# Mutational analysis of a nanobody against a Hyphomicrobiales calcium-binding protein

Target, a calcium-binding protein from Hyphomicrobiales (possibly a single domain): MLDKDNDATVDIAEAKQAGAAVFDRLDLDKDGTLDIDELSGRLTKEELEAGNPGHKETLTKDQYLAIVDLRFKGVDSSHDQKLDIQELSSPSGESLVKLIVYRILI

Starting nanobody (VHH), numbered sequentially along the chain: QVQLQESGGGLVQAGGSLRLSCAASGRTDLIEVVGWFRQAPGKEREFVATIIIPLGMTYYTDSVKGRFTISRDNAKNTVYLQMNSLKPDDTAVYYCAAGLVDFRLLPREEGYDYWGQGTQVTVSS

Structure prediction before any mutation:
Amino acid sequence: MLDKDNDATVDIAEAKQAGAAVFDRLDLDKDGTLDIDELSGRLTKEELEAGNPGHKETLTKDQYLAIVDLRFKGVDSSHDQKLDIQELSSPSGESLVKLIVYRILI
Amino acid sequence: QVQLQESGGGLVQAGGSLRLSCAASGRTDLIEVVGWFRQAPGKEREFVATIIIPLGMTYYTDSVKGRFTISRDNAKNTVYLQMNSLKPDDTAVYYCAAGLVDFRLLPREEGYDYWGQGTQVTVSS
Repeated sequence: MLDKDNDATVDIAEAKQAGAAVFDRLDLDKDGTLDIDELSGRLTKEELEAGNPGHKETLTKDQYLAIVDLRFKGVDSSHDQKLDIQELSSPSGESLVKLIVYRILI
Repeated sequence: QVQLQESGGGLVQAGGSLRLSCAASGRTDLIEVVGWFRQAPGKEREFVATIIIPLGMTYYTDSVKGRFTISRDNAKNTVYLQMNSLKPDDTAVYYCAAGLVDFRLLPREEGYDYWGQGTQVTVSS
């Protein structure tokens, strides 16, 4: 498929797909949840608890993706459900990028 | 840690096409962006295009938009620059570059830690 982001944007579906891949890569024991240690600094303990009010120490994939969705909407100042490079490079954009780009944290 | 090898350069007539390849080896887990830069004789090296691999985003300098397409094949270790409608002004040495993503540095050489040796593209009038 041709790169549909030829205008240098990412949409919400692409962000959630990328976030799902990060979640799956972090979930080494395949139990369907991530705890604060597995998240490796991508969320604070307070953010994890806010995203999962009933289970204060772990997130499911759906809950992780709900956080991705919320952060995406917070970065999307134009409200067109697309983020450009300027929005992604902002401080709020960096918080989203932590969830959707996998990195080796050494 | 990462080695980059460009190929596909050559001599082509104006209006023609070339496809450049950038093959990566070594610690390819350190590669989140792959970009192309070019340097014409007597000029500074300039940004051409980049792909942000985890997101599939592409970004182009204005002078190549609509004519050049950056893409990645399924092997994940090779990035292509398809160059169509080539002009004499596109004549340059083209360099492949790679590194970790920093959206503030996409068009800047400082955003790329690993560089190939370059491949010559010559567009005759």

All structures and binding effects were predicted from computer models of the interface, not measured.

## Trial 1: L55V

The CDR2 mutation L55V was predicted to impair binding relative to the starting design. Binder Leu55 had packed against Ile100 in a target helix, whereas the variant could not be placed reliably. The shorter, β-branched valine may have been unable to reach that hydrophobic surface. The starting design remained the incumbent.

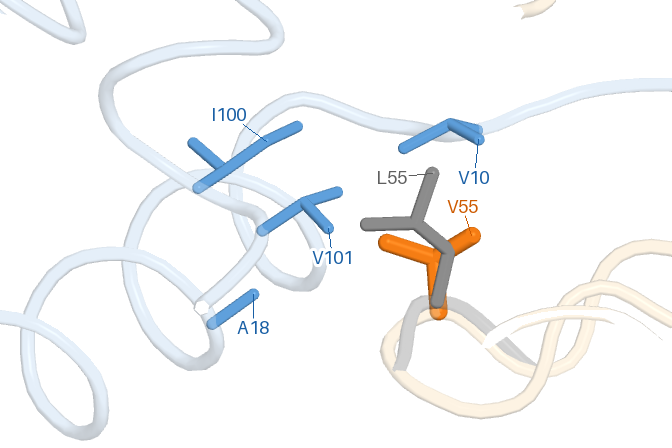
L55V near target Val10, Ile100 and Val101, with the old side chain in gray, the new one in orange and target residues in blue. Each close-up shows one of several predicted models, with close polar atoms joined by dashes; the text counts only contacts that most of the models share.

## Trial 2: V101D

V101D, in CDR3, was disfavored by the calculation. The binder's Val101 had rested on the target's own Val101 and made a backbone hydrogen bond to target Arg103. Aspartate left the binding mode uncertain, plausibly because a carboxylate is costly to bury against a nonpolar side chain.

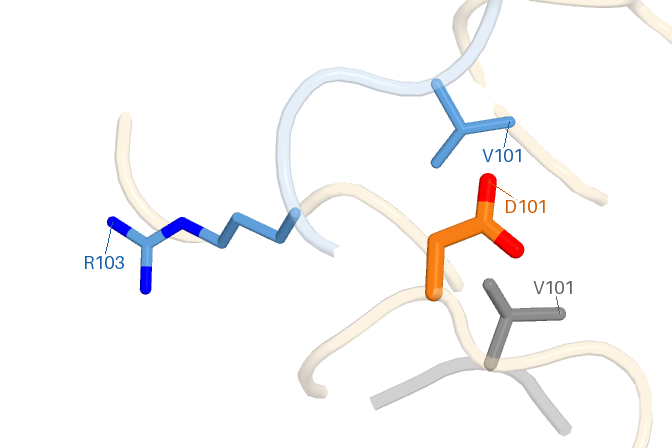
Binder mutation V101D beside target Val101 and Arg103.

## Trial 3: M57F

M57F ranked worse than the incumbent. Met57, in binder CDR2, had lain against target Ala8, Thr9, Val10 and Leu88, but no dependable complex emerged with phenylalanine. A flexible methionine can adapt to an uneven surface, which a rigid ring may have failed to do.

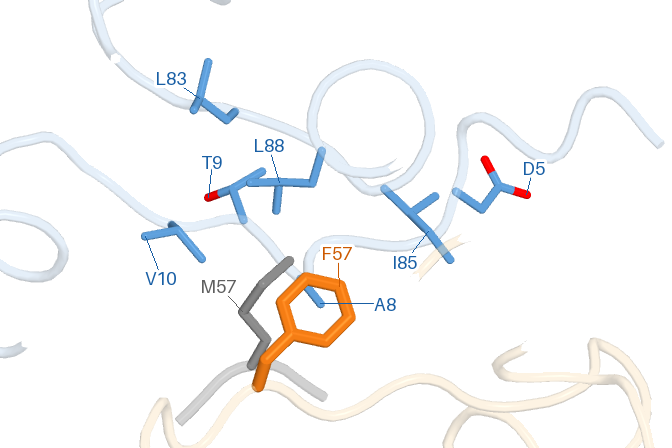
M57F among target Ala8, Thr9, Val10 and Leu88.

## Trial 4: Y59P

Y59P, also in CDR2, was expected to enhance affinity. Binder Tyr59 had touched target Ala8 and Ile85; proline kept Ala8 and exchanged Ile85 for Leu2. In the binder framework, Phe47 gained packing on Leu2 and Tyr60 formed a backbone-to-backbone hydrogen bond with target Asp3, although Asp62 came close to that same acidic residue.

The compact ring probably let the target's N-terminal loop settle against the nanobody. Y59P was carried forward.

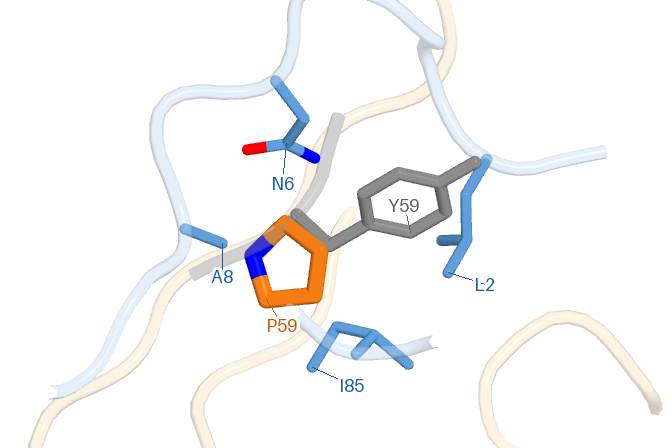
Y59P with target Leu2, Asn6, Ala8 and Ile85.

## Trial 5: P59D

P59D scored below the new incumbent. Aspartate touched target Ile85 in place of Leu2 and Ala8, and the contacts from binder Phe47 to Leu2 and from Tyr60 to Asp3 disappeared. Binder Met57 traded target Ala8 for Asp84. Small size alone thus seemed insufficient to hold the N-terminal loop, and proline was kept.

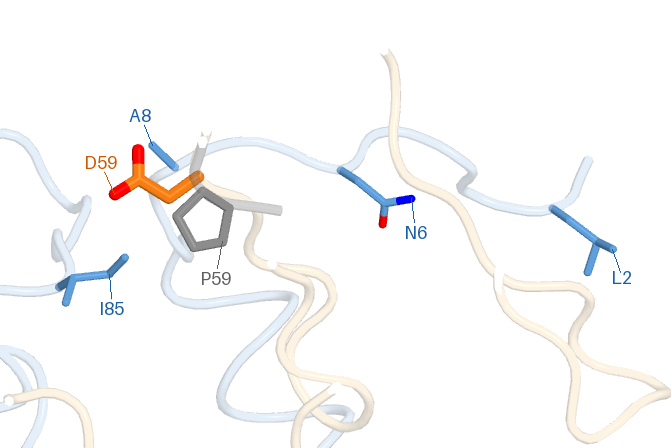
P59D alongside target Leu2, Ala8 and Ile85.

## Trial 6: R104Y

The calculation strongly disfavored the CDR3 mutation R104Y. Binder Arg104 had formed a salt bridge with Glu94 in a target helix, and the tyrosine variant had no well-defined position on the target. Loss of the positive charge was a likely cause, though the bulky ring may also have fitted poorly.

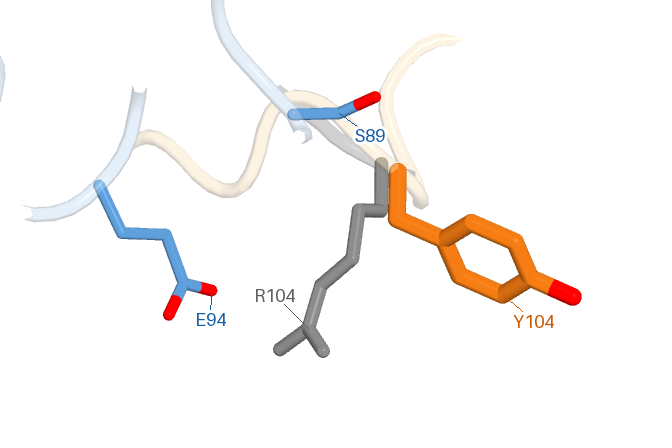
R104Y next to target Ser89 and Glu94.

## Trial 7: L55M

L55M was expected to reduce affinity substantially. Methionine kept binder Leu55's contact with target Ile100 and also reached target Val10 and Val101, while binder Asp62 was no longer near the like charge of target Asp3. These seemingly helpful changes did not explain the result. Together with L55V, it suggested that leucine's shape mattered beyond its hydrophobicity.

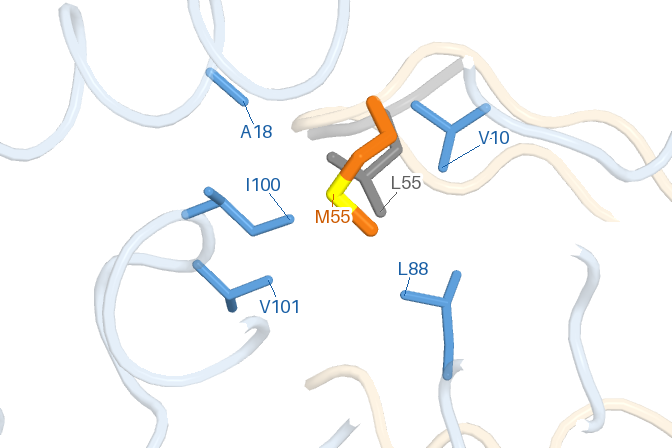
L55M facing target Val10, Ile100 and Val101.

## Trial 8: P54L

P54L ranked far worse than the incumbent. Pro54, in binder CDR2, had sat against target Val101, and its replacement left the docking unresolved. Leucine is both larger and less restrictive of the backbone, so it may have crowded the site or loosened the loop that presents Leu55 and Met57.

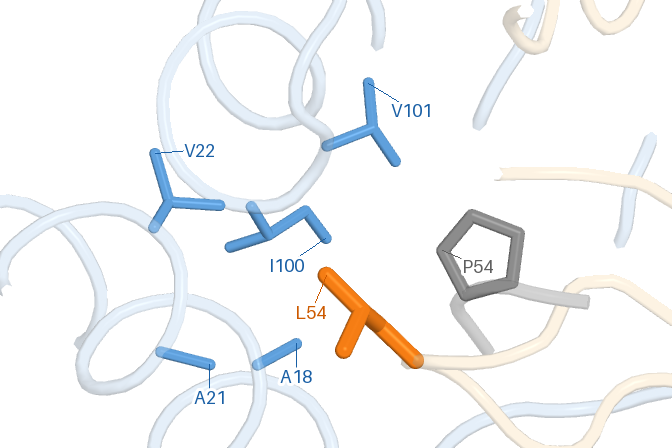
P54L near target Ala18, Ala21, Val22, Ile100 and Val101.

## Trial 9: P59L

P59L was predicted to impair binding. Like aspartate, leucine at binder position 59 contacted target Ile85 instead of Leu2 and Ala8. Binder Phe47 and Tyr60 again lost their hold on target Leu2 and Asp3, and relief of the Asp62 charge pairing evidently did not compensate. That a nonpolar replacement behaved like a charged one pointed to proline's geometry as the useful feature.

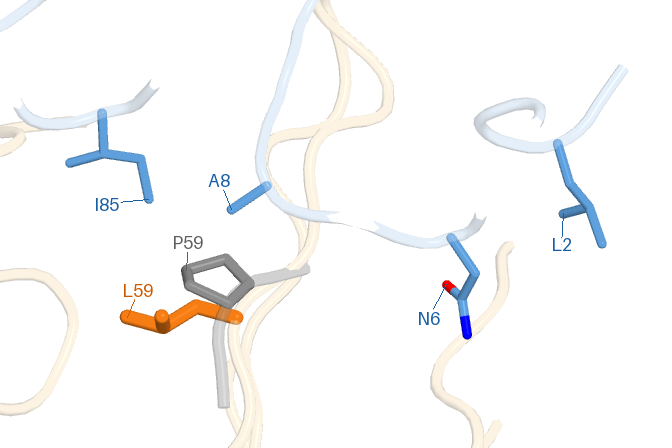
P59L with target Leu2, Ala8 and Ile85.

## Trial 10: L30W/R104K

The double mutation L30W/R104K scored above the incumbent. In binder CDR1, Leu30 had made no consistent contact, whereas tryptophan packed on target Arg103; in CDR3, lysine preserved the salt bridge to target Glu94. Binder Asp29 gained a backbone hydrogen bond and a salt bridge with Arg103, and Pro59 added target Ile85. Binder Tyr60 and Lys65 lost their contacts with target Asp3.

An indole offers a broad face for an arginine side chain and may have helped organize CDR1 around it. Neither mutation was tested alone, however, so the gain could not be assigned. Both were carried forward.

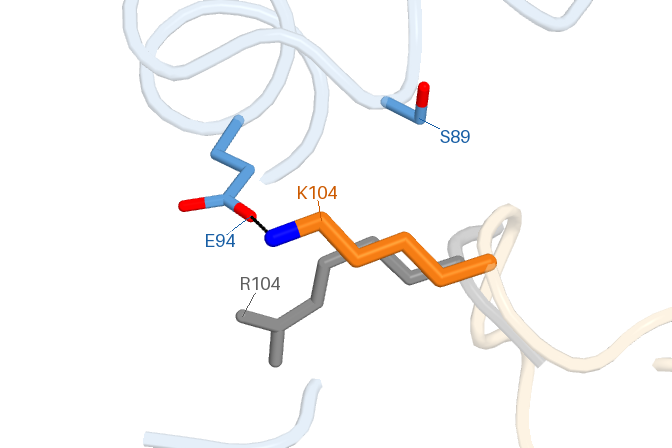
The R104K mutation of the pair, with target Ser89 and Glu94.

## Trial 11: L106G

L106G, in CDR3, was expected to reduce affinity sharply. Binder Leu106 had covered target Ile85, while glycine made no lasting contact. Other losses included binder Glu32's hydrogen bond to the target Arg103 backbone and the packing of binder Phe47 and Leu55 on target Leu2 and Val10, respectively.

Binder Leu55 and Val101 both gained contact with target Val101. This apparently could not offset a missing hydrophobic side chain and a potentially more mobile CDR3.

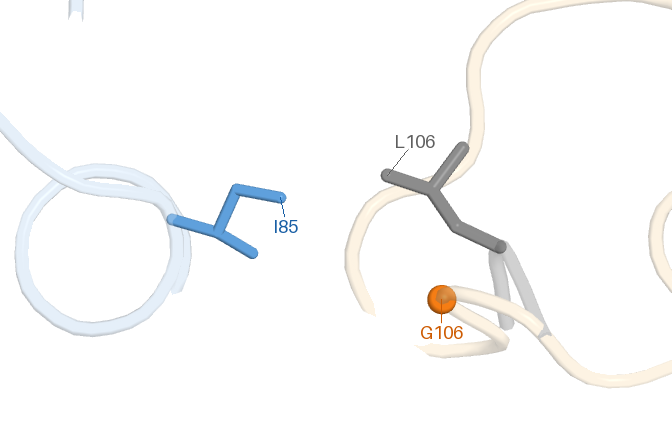
L106G opposite target Ile85.

## Trial 12: M57P

M57P scored far below the incumbent. Binder Met57 had by then spanned target Ala8, Thr9, Val10, Ile85 and Leu88, linking a loop to a helix. With proline, the model settled on no reliable arrangement. The short ring presumably could not cover that patch, and it may also have distorted the CDR2 backbone.

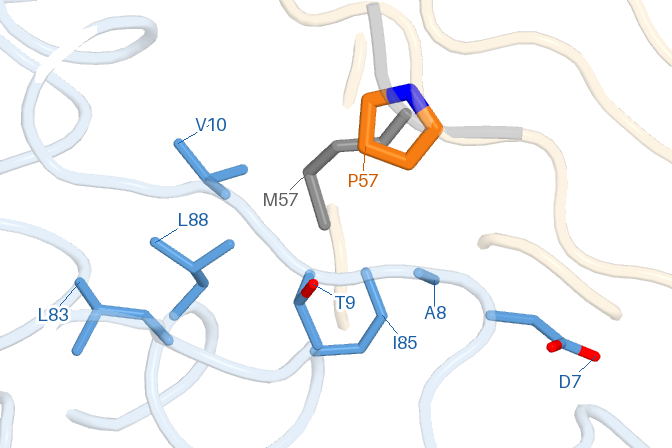
M57P among target Ala8, Thr9, Val10, Ile85 and Leu88.

## Trial 13: L106E

L106E was heavily disfavored by the calculation. It put a charged group where binder Leu106 had packed on target Ile85, and no trustworthy binding geometry was obtained. The glycine and glutamate results together suggested that this position needed nonpolar bulk.

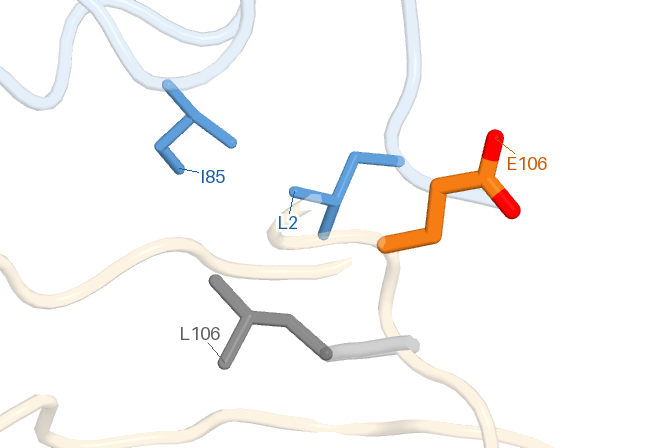
L106E laid onto the earlier design's pose, with target Leu2 and Ile85.

## Trial 14: D29E/E32Y

The CDR1 pair D29E/E32Y was predicted to impair binding severely. Binder Asp29 had held target Arg103 through a salt bridge and a backbone hydrogen bond. Binder Glu32 had packed on target Val101 and Arg103 and hydrogen-bonded to the latter's backbone.

The variant's placement was uncertain. Lengthening one acid and replacing the other with an aromatic ring could each have disturbed this network, and their effects were not separated.

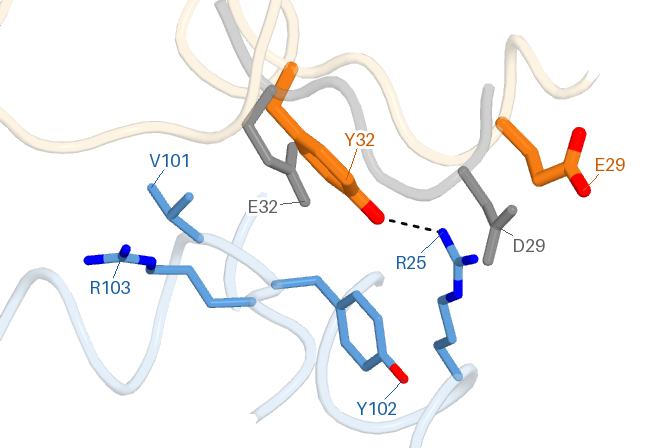
D29E/E32Y near target Arg25, Val101, Tyr102 and Arg103.

## Trial 15: P59Y

P59Y, which restored the starting residue, ranked much worse than the incumbent. Of binder Pro59's partners, target Leu2, Ala8 and Ile85, tyrosine retained only Ile85, and the nanobody shifted on the target. Binder Phe47 lost Leu2 and Asp29 lost its bonds to target Arg103, while Trp30 and Leu55 picked up target Ile104 and Val101, respectively.

Every alternative to proline at this position lacked the Leu2 packing, supporting that contact as a reason for the preference.

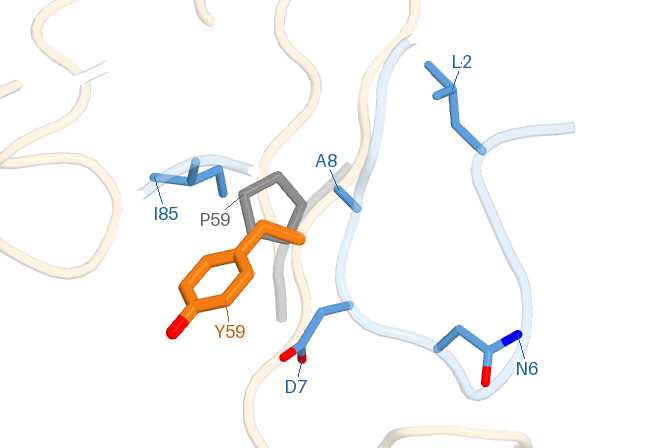
P59Y beside target Leu2, Ala8 and Ile85.

## Trial 16: P107D

The CDR3 mutation P107D was predicted to improve binding. Binder Pro107 had packed on target Met1 and Leu2; aspartate kept both contacts and added a hydrogen bond to the Met1 backbone. Binder Leu106 also reached Leu2, while Met57 lost target Ile85 and Asp62 stopped packing on target Asp3.

A short polar side chain suits the exposed backbone at a chain end, and the added bond probably helped secure it. P107D joined the incumbent.

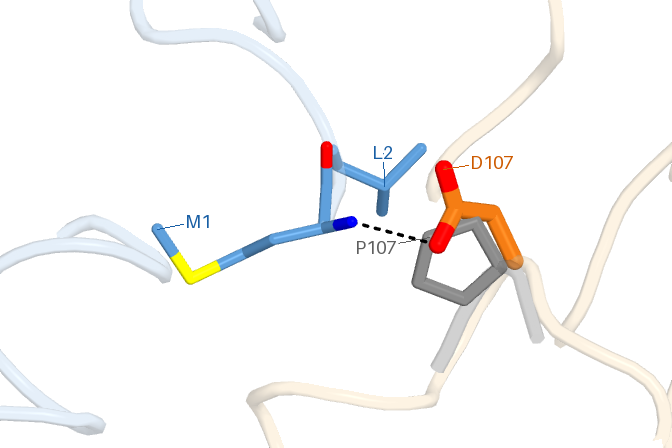
P107D with target Met1 and Leu2.

## Trial 17: L55K

A large reduction in affinity was expected from L55K. Binder Leu55 had lain against target Val10 and Ile100, and the lysine variant yielded no credible complex. These nonpolar residues offered nothing to balance a positive charge, which probably compounded the loss of leucine's fit.

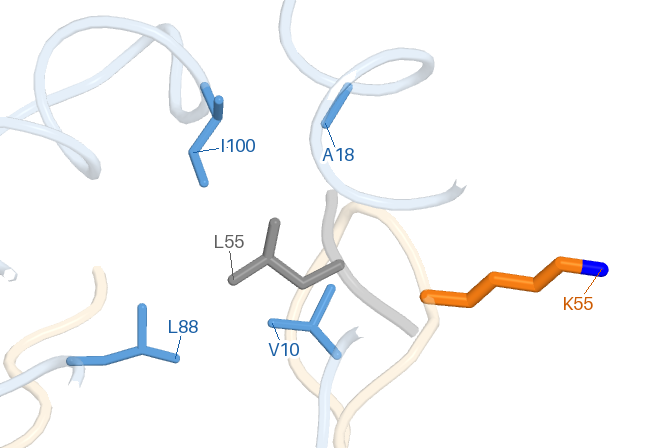
L55K laid onto the earlier design's pose, with target Val10, Ala18, Leu88 and Ile100.

## Trial 18: L55M/D107E

L55M/D107E scored far below the incumbent. Binder Met55 contacted target Val101 in addition to Val10 and Ile100. Binder Glu107 only grazed target Leu2, giving up aspartate's packing and hydrogen bond at Met1. Elsewhere, binder Met57 regained target Ile85 and Tyr60 lost a backbone hydrogen bond to target Asn6.

Glutamate may have been too long for the Met1 interaction, but L55M alone had already been strongly disfavored in an earlier background, so the cost of D107E remained unknown. Neither mutation was retained.

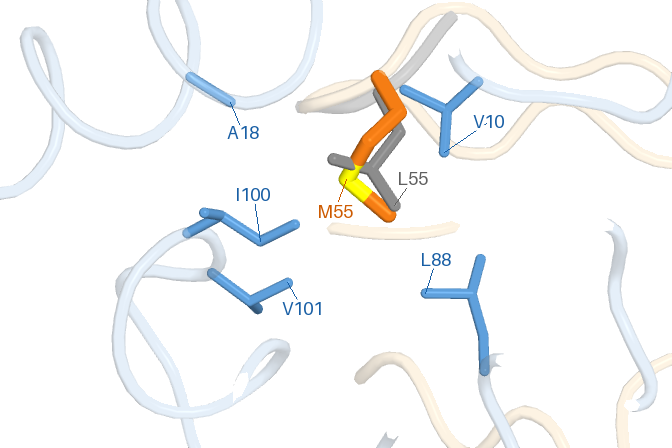
The L55M mutation of the pair, with target Val10, Ile100 and Val101.

## Final design and target preferences

The best design, from trial 16, carried L30W/Y59P/R104K/P107D. It ranked far better than the starting nanobody, and its interface was predicted with confidence.

Final sequence: QVQLQESGGGLVQAGGSLRLSCAASGRTDWIEVVGWFRQAPGKEREFVATIIIPLGMTPYTDSVKGRFTISRDNAKNTVYLQMNSLKPDDTAVYYCAAGLVDFKLLDREEGYDYWGQGTQVTVSS

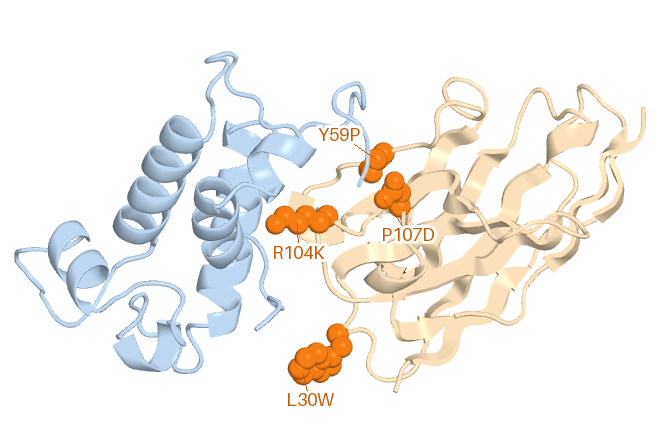
The final complex, with the target in pale blue, the binder in pale orange and side chains that differ from the start as orange spheres.

The predictions favored closely fitted nonpolar side chains over the target's hydrophobic surface: binder Pro54 on target Val101, Leu55 on Val10 and Ile100, Met57 on Ala8 through Val10 and Leu88, and Leu106 on Leu2 and Ile85. Binder Phe103 covered target Ile85, Leu88, Ser89 and Val97 but was never varied.

At the target's N-terminal loop, they favored proline at binder position 59, accompanied by Phe47 packing on target Leu2, and aspartate at 107 to bond with the Met1 backbone. Around target Arg103, the preferred binder combination was acidic Asp29 and Glu32 with aromatic Trp30. A basic residue appeared to suit binder position 104, although in the final model Lys104 packed on target Met1 and Ser89 without the earlier Glu94 salt bridge.

The calculations argued against charge at binder positions 55, 59, 101 and 106, aromatic rings at 57, 59 and 104, and shortened side chains at 55, 57 and 106. Even conservative replacements of Leu55 were disfavored, and more contacts did not by themselves mean better predicted binding.